Designing a minibinder against a streptococcal DUF5082 domain-containing protein

Target sequence: MSSDAALRSQYNSIKAKRDRYKKVVQGIENNNLNYKRSTSEMDEYINYIDDITQKIDSKSGYFYIENASSKLKTNRNILQEYVDFVQNSNSSFMDLYNELNTQIASLQSQMDEIRTEYNKDKKGFDRLGIDENWAEVFGGFF

Starting binder: MSRRPRSSRSIRRAARRARREAARGKRIFSKAEALLEADAEDEDEDEDSARVLRLLDKIIDDLSRF

None of these binders has been made or tested, and all structures and effects on binding are computed predictions.

Trial 1. Problem: How does the starting binder respond to the replacements I11P + S49I? Solution: The pair is predicted to be very damaging. I11, in the binder's first helix, rests against target N75, and S49, in its second, hydrogen-bonds to target K17. The variant has no reliable pose. Proline may disrupt the helix, and isoleucine cannot make serine's hydrogen bond.

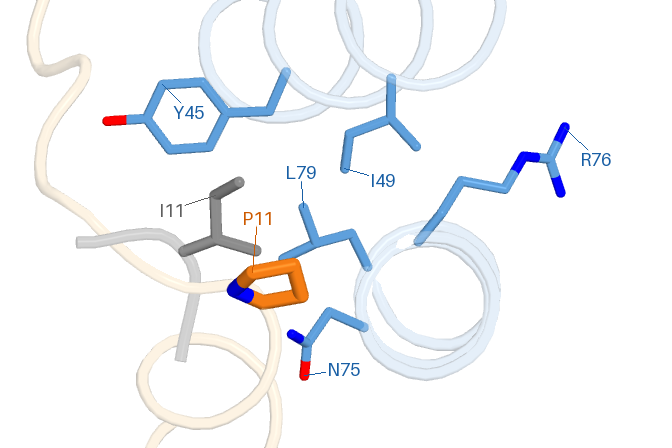
I11P laid onto the earlier pose near target Y45, I49 and N75, with the old side chain gray, the new one orange and target residues blue. Here and below, any dashes link polar atoms that lie close in one sampled model; the discussion ignores those that don't recur across predictions.

Trial 2. Problem: What follows from A14E + F29L? Solution: The calculation strongly disfavors it. In helix 1, A14 grazes target M42 and L79, while F29 fills a hydrophobic patch of target I28, L33, F93 and L96. No dependable complex emerges, perhaps because glutamate brings charge to a nonpolar spot or leucine underfills the patch.

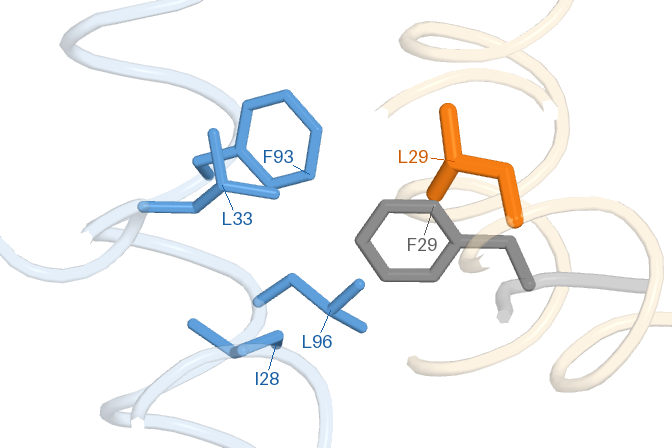
F29L with target I28, L33, F93 and L96.

Trial 3. Problem: How does R12Y + L56V fare? Solution: It is expected to reduce affinity sharply. R12 in helix 1 has no lasting target contact, whereas L56 in helix 2 lies against target L96. The binder's placement becomes uncertain. Valine may fit that contact poorly, though tyrosine could share the blame.

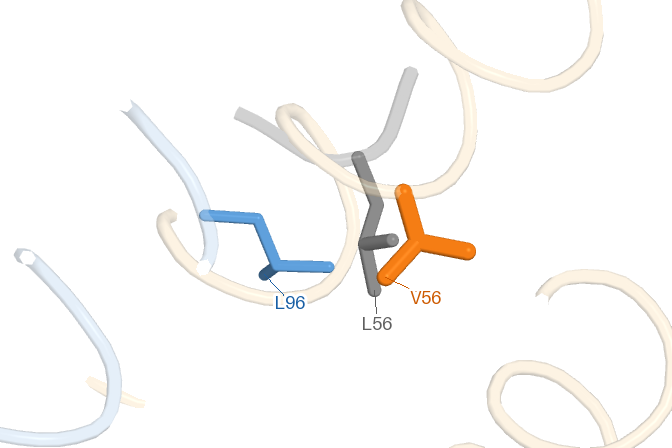
L56V beside target L96.

Trial 4. Problem: What does R3Q + L35F do? Solution: The predicted effect is strongly negative, and no trustworthy pose remains. Loop residue R3 only brushes target Y45. L35 in helix 1 lies along target R20 and K23, whose long stems may suit leucine better than a rigid ring.

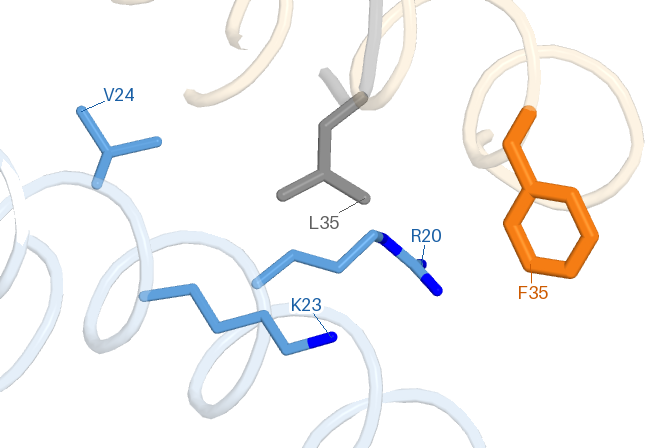
L35F laid onto the earlier pose by target R20, K23 and V24.

Trial 5. Problem: What comes of S49I + R51H? Solution: It is predicted to diminish binding greatly, leaving the pose unresolved. In helix 2, S49 hydrogen-bonds to target K17 and R51 forms a salt bridge with target E99. Isoleucine and a shorter, mostly neutral histidine probably sustain neither link.

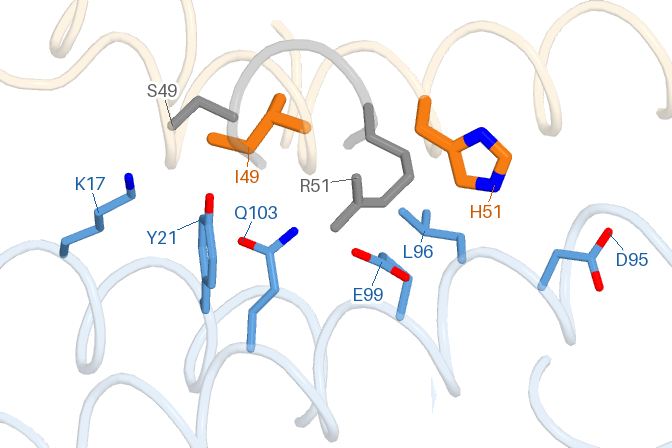
S49I + R51H laid onto the earlier pose near target K17 and E99.

Trial 6. Problem: What is the effect of L35V + R51K? Solution: The calculation disfavors it. Binder K51 keeps the salt bridge to target E99, but V35 touches only target R20, where leucine also reaches K23. The shorter reach is a plausible cause, although lysine is not tested alone.

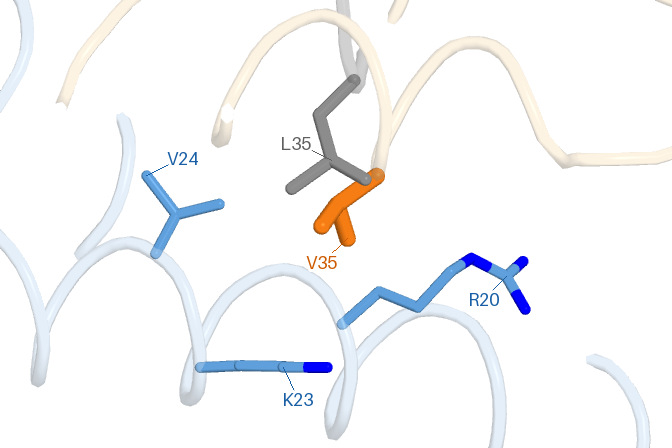
L35V with target R20, K23 and V24.

Trial 7. Problem: How does S10G + L63N perform? Solution: It is expected to reduce affinity. G10 loses serine's faint touch on target Y45 and may loosen helix 1. In helix 2, L63 meets target F85 and F93, while polar N63 retains only F85. Binder I11 and A14 gain contacts with target Y48 and Y45, respectively, apparently without compensating.

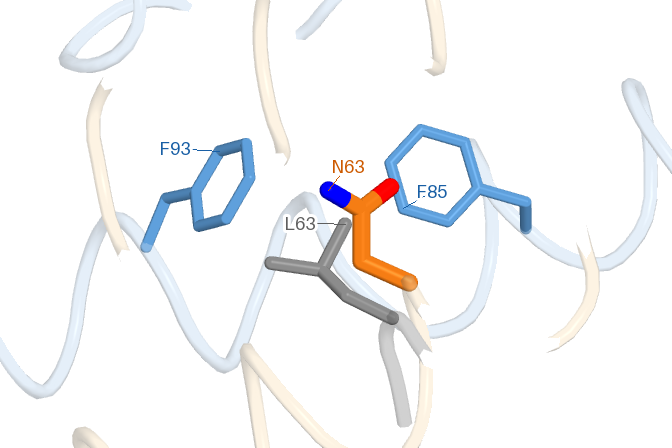
L63N beside target F85 and F93.

Trial 8. Problem: What happens with V52I + L56Y? Solution: A large negative effect is predicted. These helix 2 positions nestle against target L100 and L96, respectively, and the variant cannot be placed reliably. Both side chains grow, which may crowd a close hydrophobic fit.

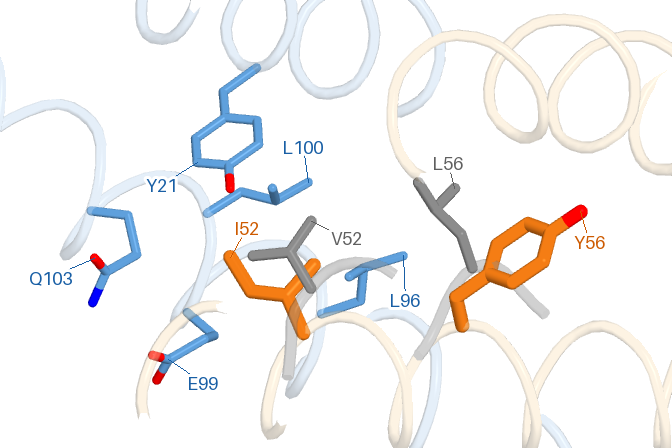
V52I + L56Y near target Y21, L96 and L100.

Trial 9. Problem: What does R3H + S49H bring? Solution: It is predicted to be tolerated, with no clear gain, and is not kept. Binder H3 trades arginine's slight contact with target Y45 for a hydrogen bond to target E44. Binder H49 gives up the hydrogen bond to target K17, but leans on K17 and Y21 and hydrogen-bonds to the latter. Position 49 thus seems able to switch polar partners.

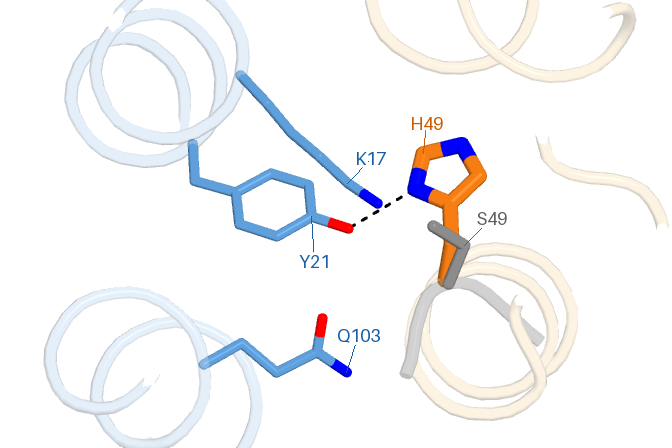
S49H with target K17, Y21 and Q103.

Trial 10. Problem: What results from R3N + L56M? Solution: The pair is strongly disfavored by the calculation, with no credible pose. Binder R3 hardly engages target Y45, so suspicion falls on L56, where flexible methionine may not reproduce leucine's fit against target L96. Every change tried at 56 has a partner, so this remains an inference.

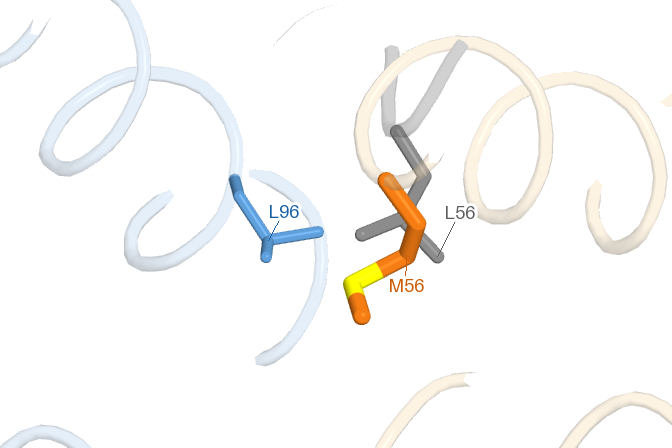
L56M beside target L96.

Trial 11. Problem: Where does D62E + L63I lead? Solution: It is predicted to boost binding and becomes the best design so far. Near the end of helix 2, D62 only skims target N88 and S92, whereas the longer E62 contacts target S89 and hydrogen-bonds to S92. Binder I63 keeps target F85 but not F93, and binder A22 loses F85. The I11 and A14 contacts of trial 7 appear again, so they cannot alone explain the gain. Glutamate's reach, with position 63 still hydrophobic, may be what helps.

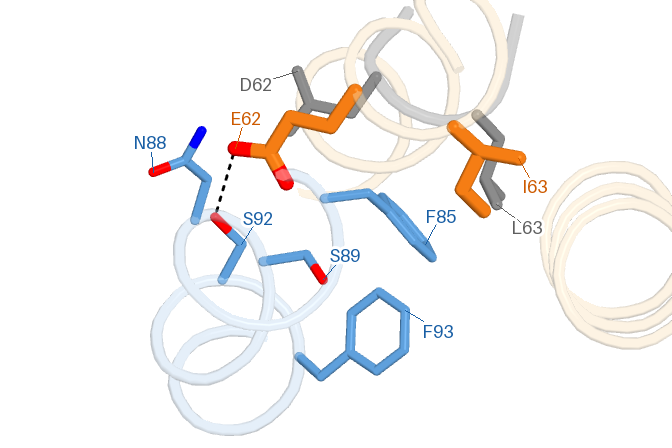
D62E + L63I with target F85, N88, S89, S92 and F93.

Trial 12. Problem: Starting from this new design, what does V52T + I63W do? Solution: It is predicted to be highly damaging, and the pose becomes unreliable. Threonine puts a hydroxyl where binder V52 meets nonpolar target L100, and tryptophan may be too bulky for the place of I63 against target F85.

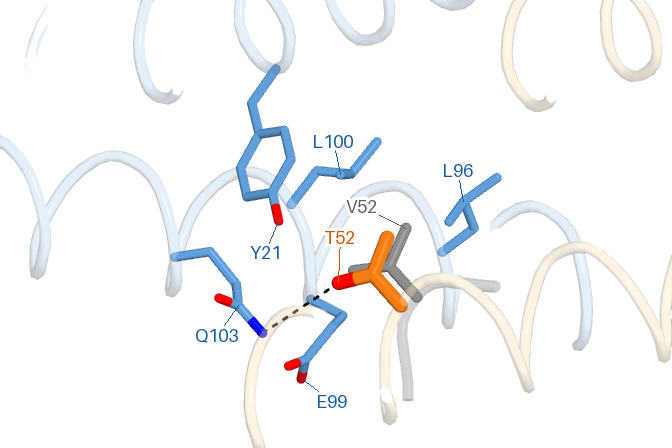
V52T near target L96 and L100.

Trial 13. Problem: How does A15L + R51Y turn out? Solution: Affinity is expected to fall steeply, with no convincing complex. A15 in helix 1 sits against target N75 and I78, where leucine may be too long. Tyrosine at binder position 51 also removes the positive charge that pairs with target E99.

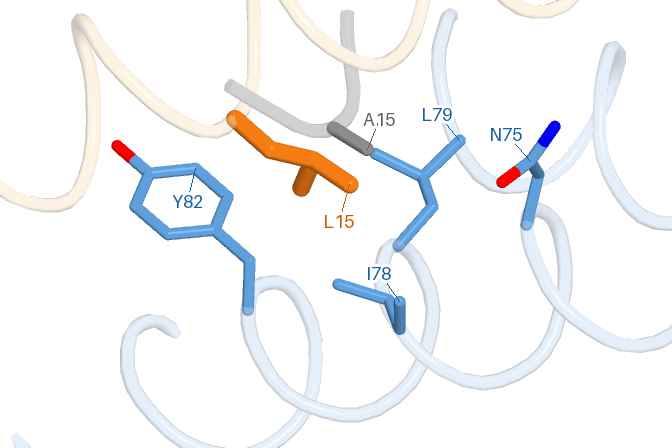
A15L with target N75, I78, L79 and Y82.

Trial 14. Problem: What is the outcome of L36W + D48H? Solution: The calculation heavily disfavors it and yields no secure pose. L36 in helix 1 fits among target R20, Y21 and V24, a space tryptophan may overfill. Binder D48 contacts target Q103, including a backbone hydrogen bond, and histidine could disturb this start of helix 2.

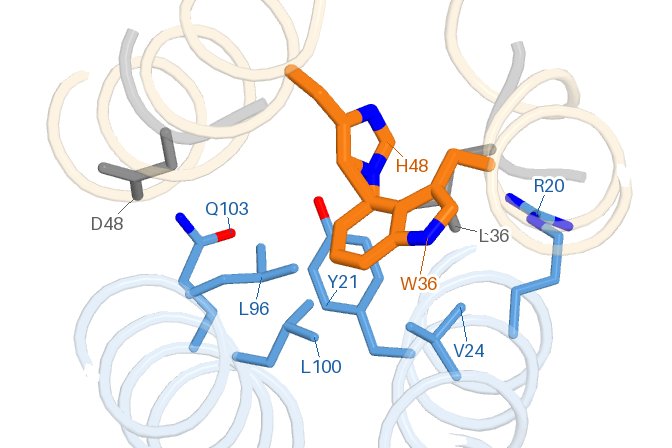
L36W + D48H laid onto the earlier pose near target R20, Y21, V24 and Q103.

Trial 15. Problem: What does A15V + A18S change? Solution: It is predicted to be advantageous and is carried forward. In helix 1, V15 keeps alanine's contacts with target N75 and I78 and adds L79. Binder S18 meets target Y82 as alanine does, while binder R19 loses target I78. Compact valine plausibly fills a small hydrophobic space, but the pair shares the credit.

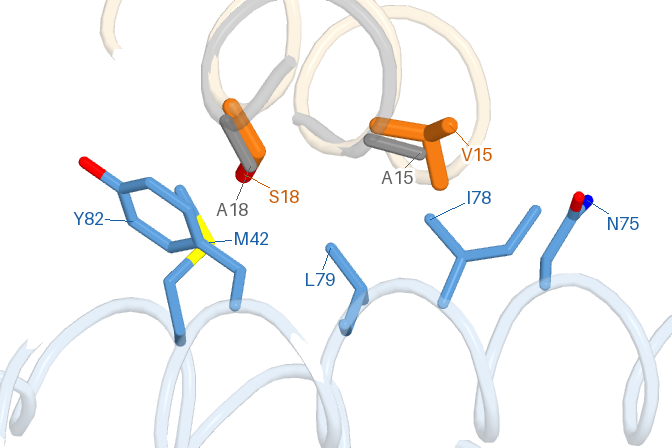
A15V + A18S with target N75, I78, L79 and Y82.

Trial 16. Problem: What follows when S18A + G25L is added? Solution: It is expected to enhance affinity, giving a new best design so far. Binder position 18 returns to alanine, still against target Y82. G25 in helix 1 has no stable target contact, but L25 reaches target L33, F85 and F93, while binder F29 loses target I28. Filling this hydrophobic gap probably helps, and both replacements may also steady the helix.

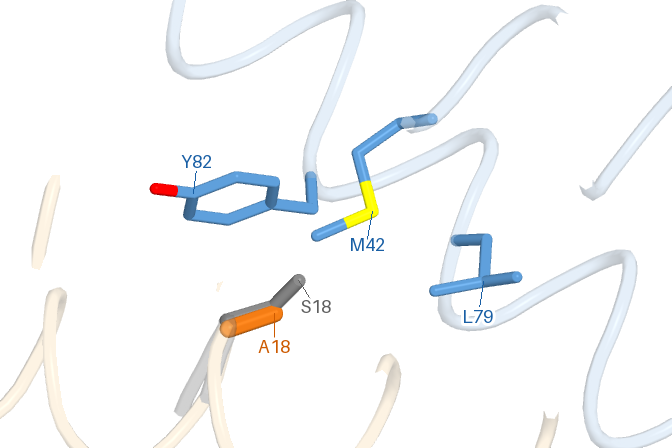
S18A with target M42, L79 and Y82.

Trial 17. Problem: How does S8P + R12E affect that design? Solution: The predicted effect is neutral, and the pair is not retained. Early in helix 1, position 8 stays clear of the target with either residue, and position 12 merely grazes target N75 with either charge. Such marginal contact may explain the tolerance.

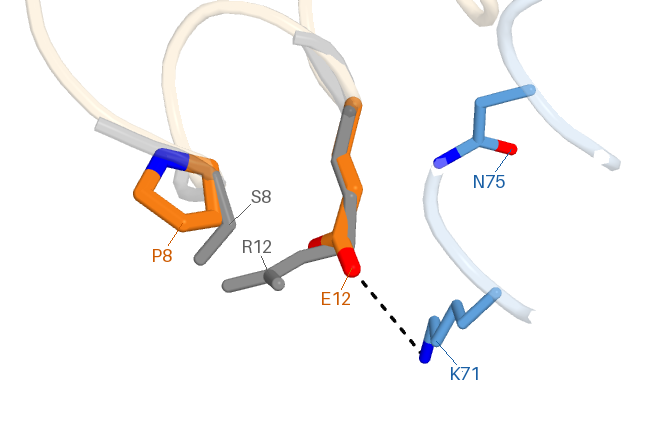
S8P + R12E with target K71 and N75.

Trial 18. Problem: What comes of I11V + S49L? Solution: It is predicted to diminish binding severely, and no pose is dependable. Binder I11 by now touches target Y48, I49 and N75, which the smaller valine may not span. Leucine at binder position 49 cannot replace serine's hydrogen bond to target K17.

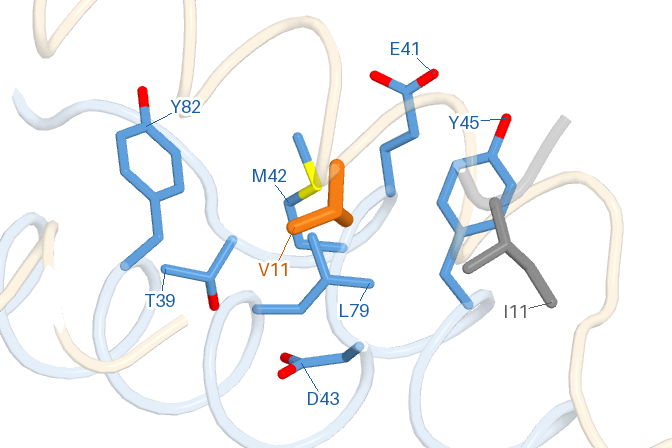
I11V laid onto the earlier pose with target M42, Y45, L79 and Y82.

Trial 19. Problem: What happens with L35V + S49L? Solution: The predicted effect is very negative. The binder shifts: position 35 leaves target R20 and K23 and only brushes N75, and L49 has no persistent contact in place of the bond to target K17. Binder R6 loses its backbone hydrogen bond to target Y48, and I11 loses target Y48 and N75. Weakened anchors at 35 and 49 may permit the move.

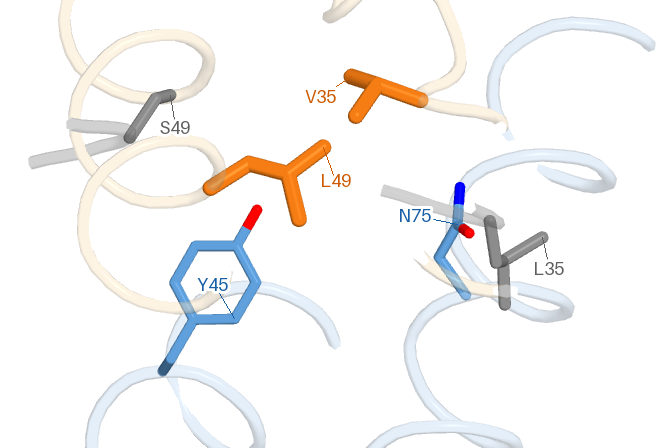
L35V + S49L with target Y45 and N75, the old binder laid onto the new pose.

The best design overall comes from trial 16 and differs from the start by A15V + G25L + D62E + L63I. It has a confidently modelled interface and is strongly favored over the starting binder by the calculation.

Final binder: MSRRPRSSRSIRRAVRRARREAARLKRIFSKAEALLEADAEDEDEDEDSARVLRLLDKIIDEISRF

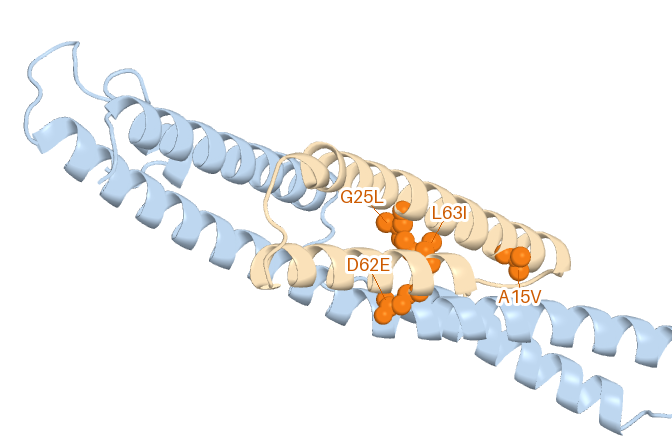
The whole final complex, with the target pale blue, the binder pale orange and side chains that differ from the start as orange spheres.

For this target, the predictions favor closely sized hydrophobic side chains along both binder helices. In helix 1, these are I11 against target Y48, I49 and N75; V15 against target I78 and L79; L25 and F29 on the patch around target L33 and F93; and L35 and L36 near target R20. In helix 2, V52, L56 and I63 meet target L100, L96 and F85, respectively, supported by binder L55 and I59.

The favored polar links are a hydrogen-bonding residue at binder position 49 near target K17 and Y21, a positive charge at 51 for target E99, and glutamate at 62 for target S92. Binder D39 and D46 add salt bridges to target R20 and K17.

Because all replacements come in pairs, individual causes remain uncertain. Still, the predictions argue against aliphatic side chains at binder position 49, larger aromatic rings at 35, 36, 56 or 63, polar residues at 52 or 63, leucine at 15, and departures from I11, F29, L35 or L56.